The target was a bacterial DUF1492 domain-containing protein: MASAKVLYNLEKTMNTYKELKKKLEMLSMSIIKIRPMDGNNNSKITILDKLLEMDDMLDGLDEKEEMLLRLVYLEGTTFEKASSTIGVSRATAFRMRDRAATKIYEMKGRIYVSMPGCV

The starting nanobody, numbered sequentially along its chain, was: QVQLQESGGGLVQAGGSLRLSCAASEHPLSINVVGWFRQAPGKEREFVAAISVLRGSTYYADSVKGRFTISRDNAKRTQYLQMSSLKPEDTAVYYCAASYSSKGFLSPDGYNYWGQGTQVTVSS

Predicted structure:
């Protein structure tokens, strides 16, 4: 159902979210140990702003869709294990992934369109 | 696997205060919401409070608003429930929980990991 382009966008989006979370943790530890006095934490603020923006997008999904994406793409579980955890068949989990991927793809399109001078 | 362990329960007089803690053995990167539920004898498990790990937004059941405060120490990966002005109807087993989802956190079905529970008894 979902195209390869839509699924690739999902994978890229979730991998970006994962890497930004890791970076925020590392920057918090590094900044605390090396530069405790620097009141301007622009890198941490930028990463947090991006993460919150991506959280807003994930908030647009159904609760089980969001759980599925976090389990598979952030924790690296199989679809078989993730489907068991959220209480659906493996086939249903793939359909949910496809729906979630389509929603995320459309949300990025809506954000793009709703900011006509900024894109 | 994530294991949640509550502590801080006990017996307290009405009007008193108590602080519950919940520590995790591990905290997966995907955990988005942590919360507290309670279950009195013969009743269903009910929502008490939740906090978003990233945003820090807090949510409370109407029955505890103004009396209970949820907080989280992200460095220790520990959440707390500060309970004040306790009433006999607050008597229950209190459960700590964690969820991958930003939605459905008002229902037990929205949570993936649960603690064993800690008894809170409020005497009149």

All structures and binding outcomes described here came from computation, and none was measured.

The first mutant, L54I, left predicted binding essentially unchanged. In the starting design, the binder's L54 in CDR2 lay against the target's L48, L51 and L52. Isoleucine kept L51 but shifted toward Y17 and K21, apparently exchanging one set of nonpolar contacts for a comparable one. The starting design remained the reference, the best design so far and the parent of the next mutant.

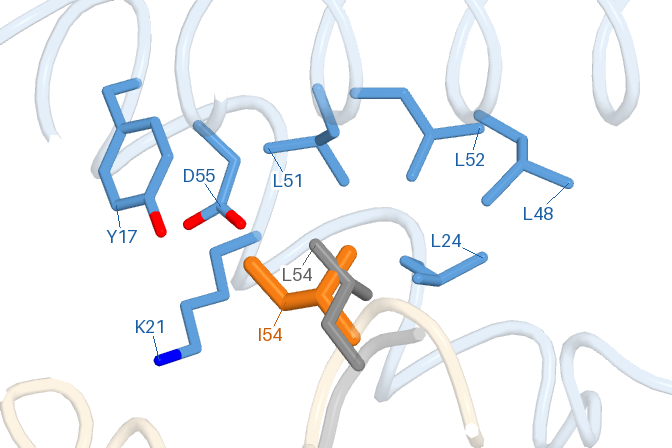
L54I near the target's Y17, K21, L48, L51 and L52, with the old side chain in gray, the new one in orange and target residues in blue. Throughout, dashed lines are the polar contacts of just the one model drawn; a bond that most other predictions lack is treated as absent in the text.

With S30T, predicted affinity fell. The binder's S30 in CDR1 sat against the target's R70, L74 and E75 and hydrogen-bonded to E75 through both side chain and backbone. Threonine preserves the hydroxyl, so its extra methyl group may have crowded a close fit, although the mutant could not be placed reliably enough to show this.

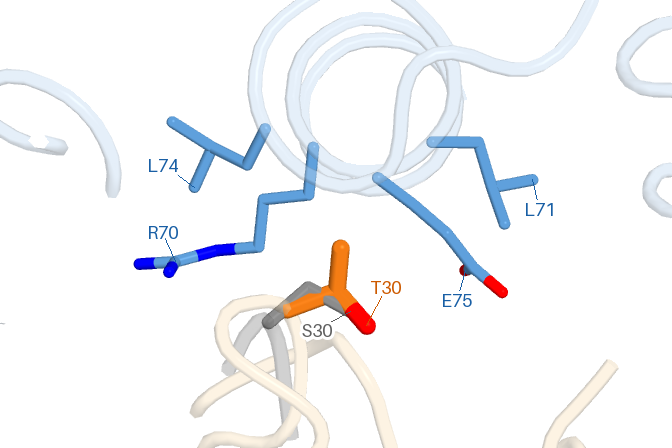
S30T with the target's R70, L71, L74 and E75.

N32Y/S102Y was expected to be a weaker binder. N32 in CDR1 had hydrogen-bonded to the target's E66 and rested on R70, while S102 in CDR3 had bonded to D59 and E66. Two aromatic rings may have been too much bulk around E66, but the modelled complex was uncertain and neither replacement could be blamed individually.

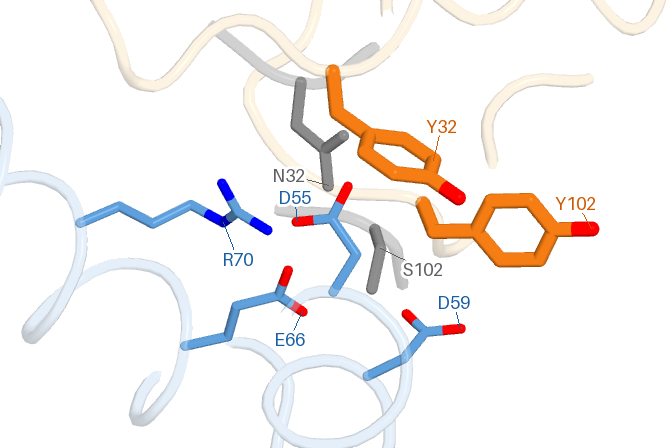
N32Y and S102Y with the target's D55, D59, E66 and R70.

The CDR3 pair Y100H/K103Y was computed to be unfavorable. Y100 had covered the target's R70 and L71. K103 had formed a salt bridge with E66 and hydrogen bonds to the backbone of L58, D59 and L61, where a helix gives way to a loop. Tyrosine cannot reproduce that charged network, and histidine offers less hydrophobic surface than tyrosine. Either could have mattered, and no dependable binding geometry emerged.

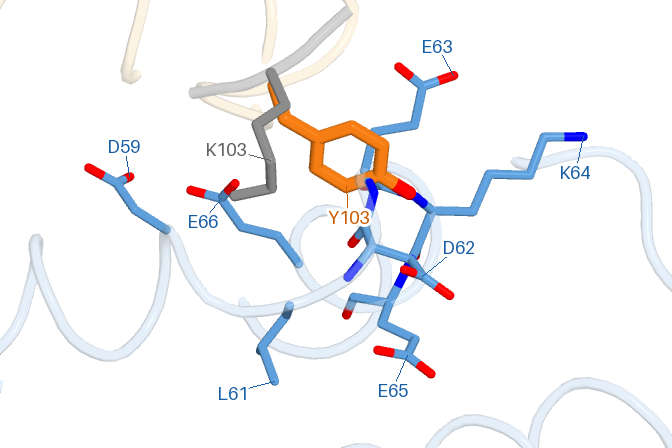
K103Y, laid onto the earlier design's pose, near the target's D59, L61, D62, E63 and E66.

L54F reduced predicted binding and left the nanobody's position in doubt. Phenylalanine is hydrophobic, like the leucine that had met the target's L48, L51 and L52. Since isoleucine had been tolerated, the likely difficulty was the size and rigid shape of the ring.

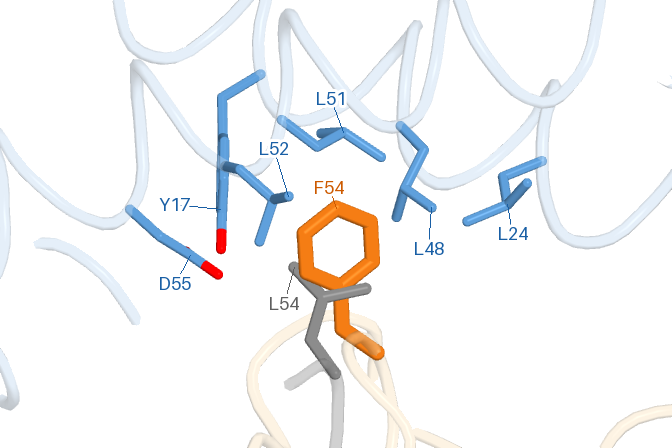
L54F with the target's Y17, L48, L51, L52 and D55.

Predicted affinity dropped for L29M/G104I. L29 in CDR1 had leaned on the target's K18, K21 and K22, whose long aliphatic stems can accommodate a leucine, while G104 in CDR3 only grazed E63. Methionine might have fitted less snugly, or isoleucine might have constrained the loop. Without a trustworthy model of the complex, these possibilities could not be separated.

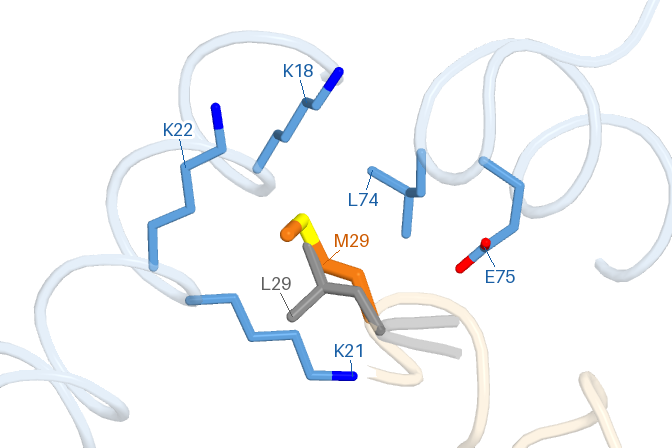
L29M with the target's K18, K21, K22 and E75.

For S30Y/L54M, predicted binding was reduced. Tyrosine put a large ring in place of the serine that bonded to the target's E75, at a site that had not accommodated even threonine. Methionine kept position 54 nonpolar opposite the target's leucines. That made S30Y the more plausible cause, but the docking was ambiguous and L54M was not tested alone.

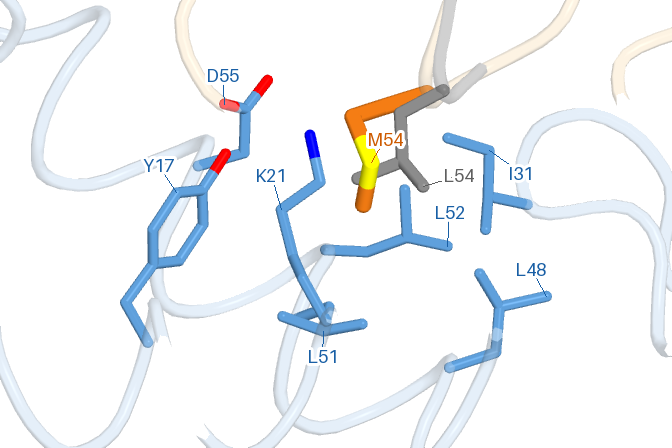
L54M with the target's Y17, K21, L48, L51 and L52.

P28N/G104L was expected to bind more weakly. Both original residues were peripheral, with P28 in CDR1 brushing the target's E75 and G104 brushing E63. Those slight contacts did not explain the result, and the mutant had no well-defined placement. Proline and glycine both influence backbone shape, so a change in either loop was possible.

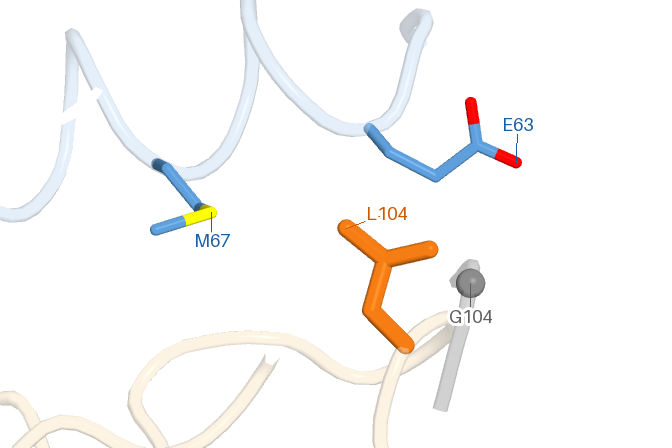
G104L with the target's E63 and M67.

S30D was computed to be unfavorable, with no clear binding mode. The serine hydroxyl had hydrogen-bonded to the target's E75, and aspartate would set another negative charge beside that carboxylate. Repulsion was a reasonable explanation here, but taken with the neutral threonine, the result suggested a broader need for a very small hydrogen-bond donor.

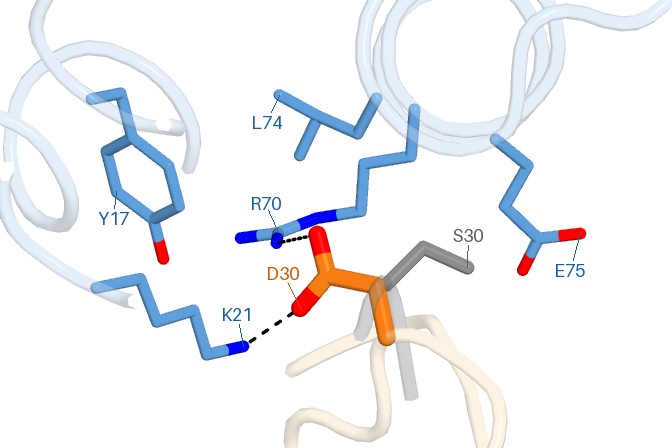
S30D with the target's K21, R70, L74 and E75.

K103D lowered predicted affinity. Lysine had reached past the target's D59, D62 and E63, pairing with E66 and donating hydrogen bonds to backbone carbonyls. Aspartate is shorter, oppositely charged and unable to donate those bonds. The resulting orientation was uncertain, but the loss was consistent with this acidic site needing a long, positive side chain.

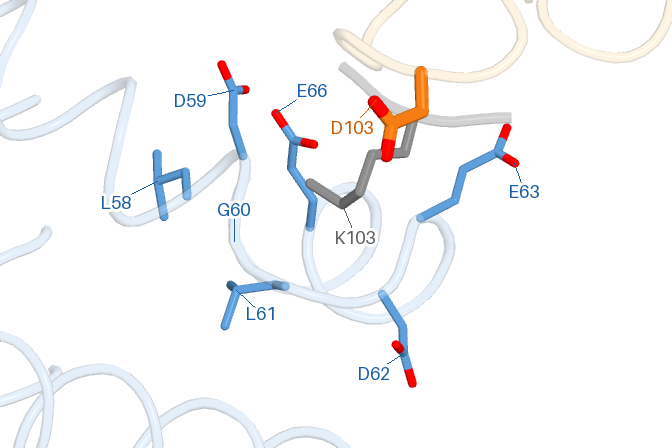
K103D with the target's L58, D59, L61, D62, E63 and E66.

Y100R/S101A was predicted to be a weaker binder. Arginine replaced the ring that lay over the target's R70 and L71, potentially bringing like charges together, while alanine removed the CDR3 hydroxyl through which S101 bonded to E66. The mutant did not settle convincingly on the target, and the two effects could not be disentangled.

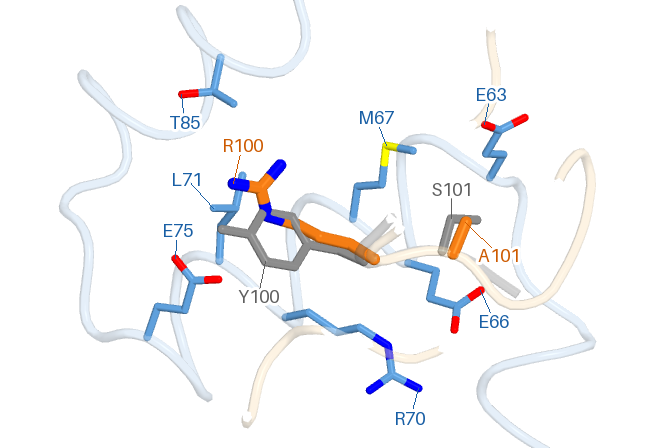
Y100R and S101A with the target's E66, M67, R70 and L71.

L54V made no appreciable difference to predicted binding. Valine held on to the target's L51, gave up L48 and L52, and touched K21 and D55 instead. The binder's K103 lost its bond to the L58 backbone. Position 54 seemed to accept branched aliphatic side chains of several shapes, and the reference stayed as it was.

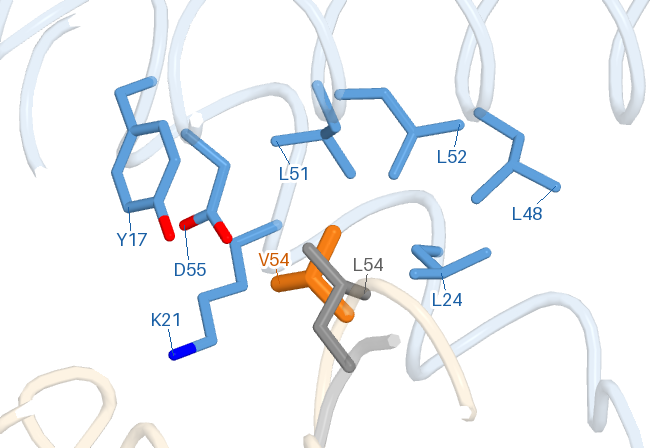
L54V with the target's K21, L48, L51, L52 and D55.

With N32A, predicted affinity rose. Alanine kept the contact with the target's R70 but gave up asparagine's hydrogen bond to E66, and the binder's K103 lost some packing against D59. The contacts therefore did not account for the gain. Perhaps the amide had cost more in crowding or desolvation than its bond returned, since the binder's S101, S102 and K103 already engaged E66. This mutant became the reference.

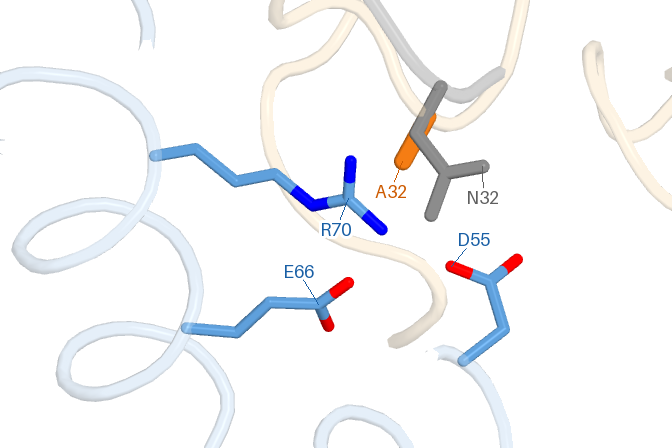
N32A with the target's D55, E66 and R70.

Y100L/S102R left predicted binding about level with the new reference. Leucine retained tyrosine's contacts with the target's M67, R70 and L71, though not E75. Arginine exchanged serine's side-chain hydrogen bonds to D59 and E66 for salt bridges with D55, D56 and D59. Elsewhere, the binder's I31 and Y113 gained bonds to the target's K21 and E75, while S30 lost its backbone bond to E75, L54 lost L52, and K103 lost L58. Gains and losses apparently balanced, and the pair was not carried forward.

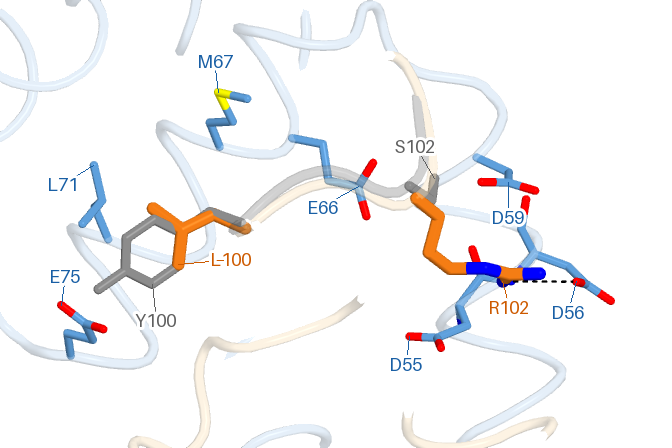
Y100L and S102R with the target's D55, D56, D59, E66, M67 and L71.

Y100L on its own improved predicted binding. Leucine again covered the target's M67, R70 and L71 and kept the backbone hydrogen bond to R70, giving up only the contact with E75. A compact aliphatic group probably suited this largely nonpolar patch better than the tyrosine ring. The comparison also implied that S102R had cancelled this benefit despite its salt bridges. The reference now carried N32A/Y100L.

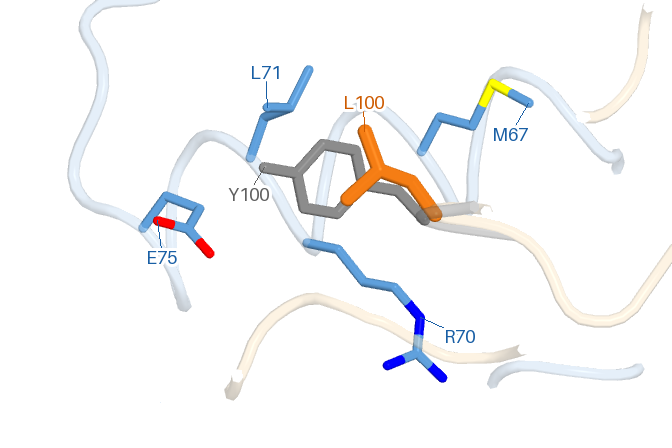
Y100L with the target's M67, R70, L71 and E75.

R55Y was computed to be strongly unfavorable. The binder's R55 in CDR2 had lain along the target's L52 and formed a salt bridge with D56, in a helical stretch that also presents D55 and D59. Tyrosine could offer nonpolar surface but no positive charge. No credible arrangement of the complex was found, and the size of the fall suggested that this charge pairing was a major anchor.

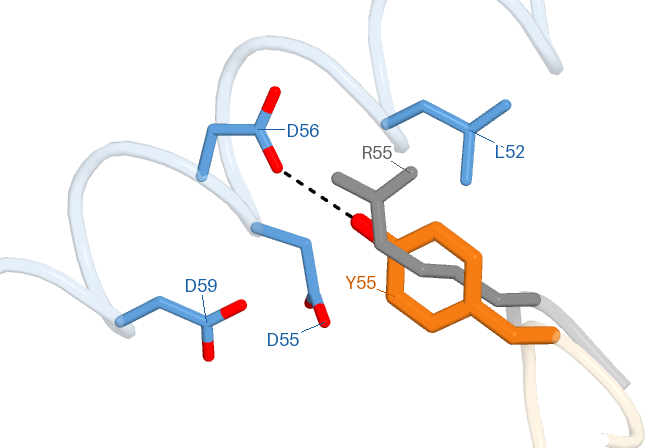
R55Y with the target's L52, D55, D56 and D59.

Predicted affinity fell with G104P. Glycine had only skimmed the target's E63, and proline made no persistent contact at all. The neighboring binder residue K103, however, lost its hydrogen bond to the target's L58 backbone. That bond had also disappeared in mutants with unchanged predicted binding, so it was not a sufficient explanation. More likely the loop benefited from glycine's conformational freedom, which would also fit the mutants containing G104I and G104L.

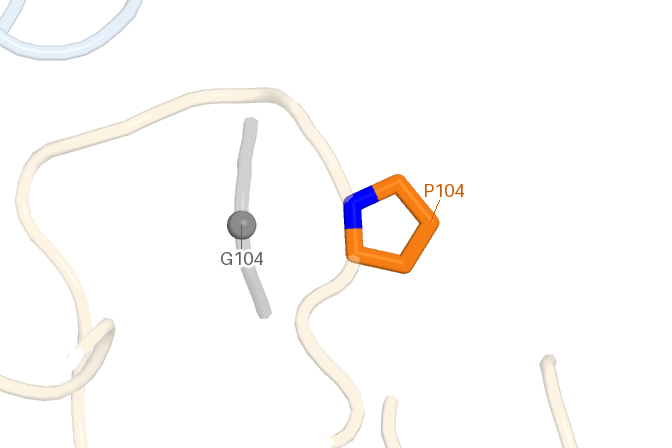
G104P, with the old binder laid onto the new pose and no target residue close enough to be drawn.

P28T/L54I was expected to be a stronger binder. Threonine lightly touched the target's K21 and E25, where proline had grazed E75. Isoleucine kept L51, L52 and D55 and traded L48 for K21, and the binder's I31 gained a backbone hydrogen bond to K21. Removing proline may have let CDR1 settle against that helix. L54I had been neutral earlier, but in a different background, and P28T was never tested alone, so the credit belonged to the pair. Both replacements were kept.

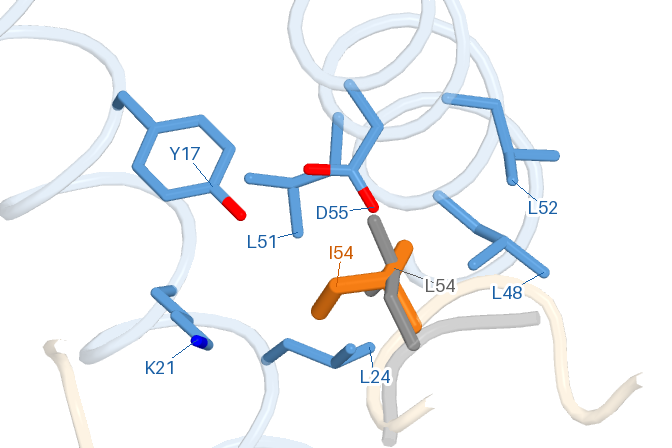
L54I with the target's K21, L48, L51, L52 and D55.

The best design overall was P28T/N32A/L54I/Y100L, with a confidently modelled interface and predicted binding far better than at the start: QVQLQESGGGLVQAGGSLRLSCAASEHTLSIAVVGWFRQAPGKEREFVAAISVIRGSTYYADSVKGRFTISRDNAKRTQYLQMSSLKPEDTAVYYCAASLSSKGFLSPDGYNYWGQGTQVTVSS

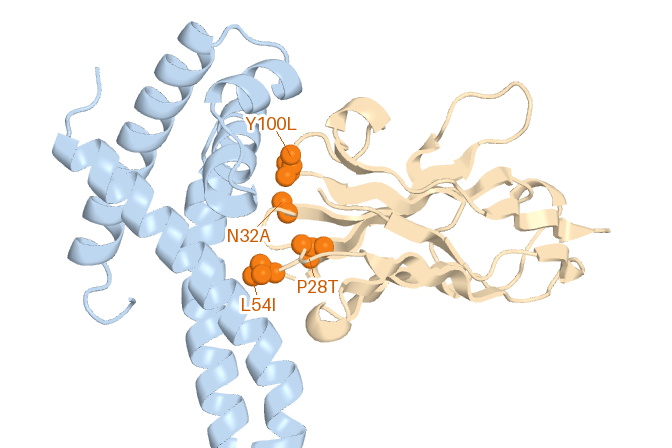
The whole final complex, with the target in pale blue, the binder in pale orange and the side chains that differ from the start as orange spheres.

For this target, the predictions favored positive and small polar side chains opposite the acidic stretch from D55 to E66. The binder's R55 paired with D56 and D59, and its K103 engaged E66 and the backbone of L58, D59 and L61. Serines at binder positions 101 and 102 completed the hydrogen bonding around E66, and an additional arginine at 102 brought no predicted benefit.

At the nonpolar patches, the predictions favored branched aliphatic residues: leucine at binder position 100 against the target's M67, R70 and L71, and isoleucine, leucine or valine at 54 against L51 and its neighbors. In CDR1, the preferred design kept L29 along the target's K18, K21 and K22, a serine at 30 bonding to E75, and a small alanine at 32 beside R70. Threonine at 28 was favored in combination with I54, and the binder's I31 backbone and Y113 added bonds to K21 and E75, respectively.

The computed outcomes argued against removing the positive charge at binder position 55, reversing it at 103, enlarging S30, placing an aromatic ring at 54, or replacing G104. Close fit appeared to matter more than added bulk or extra polar contacts.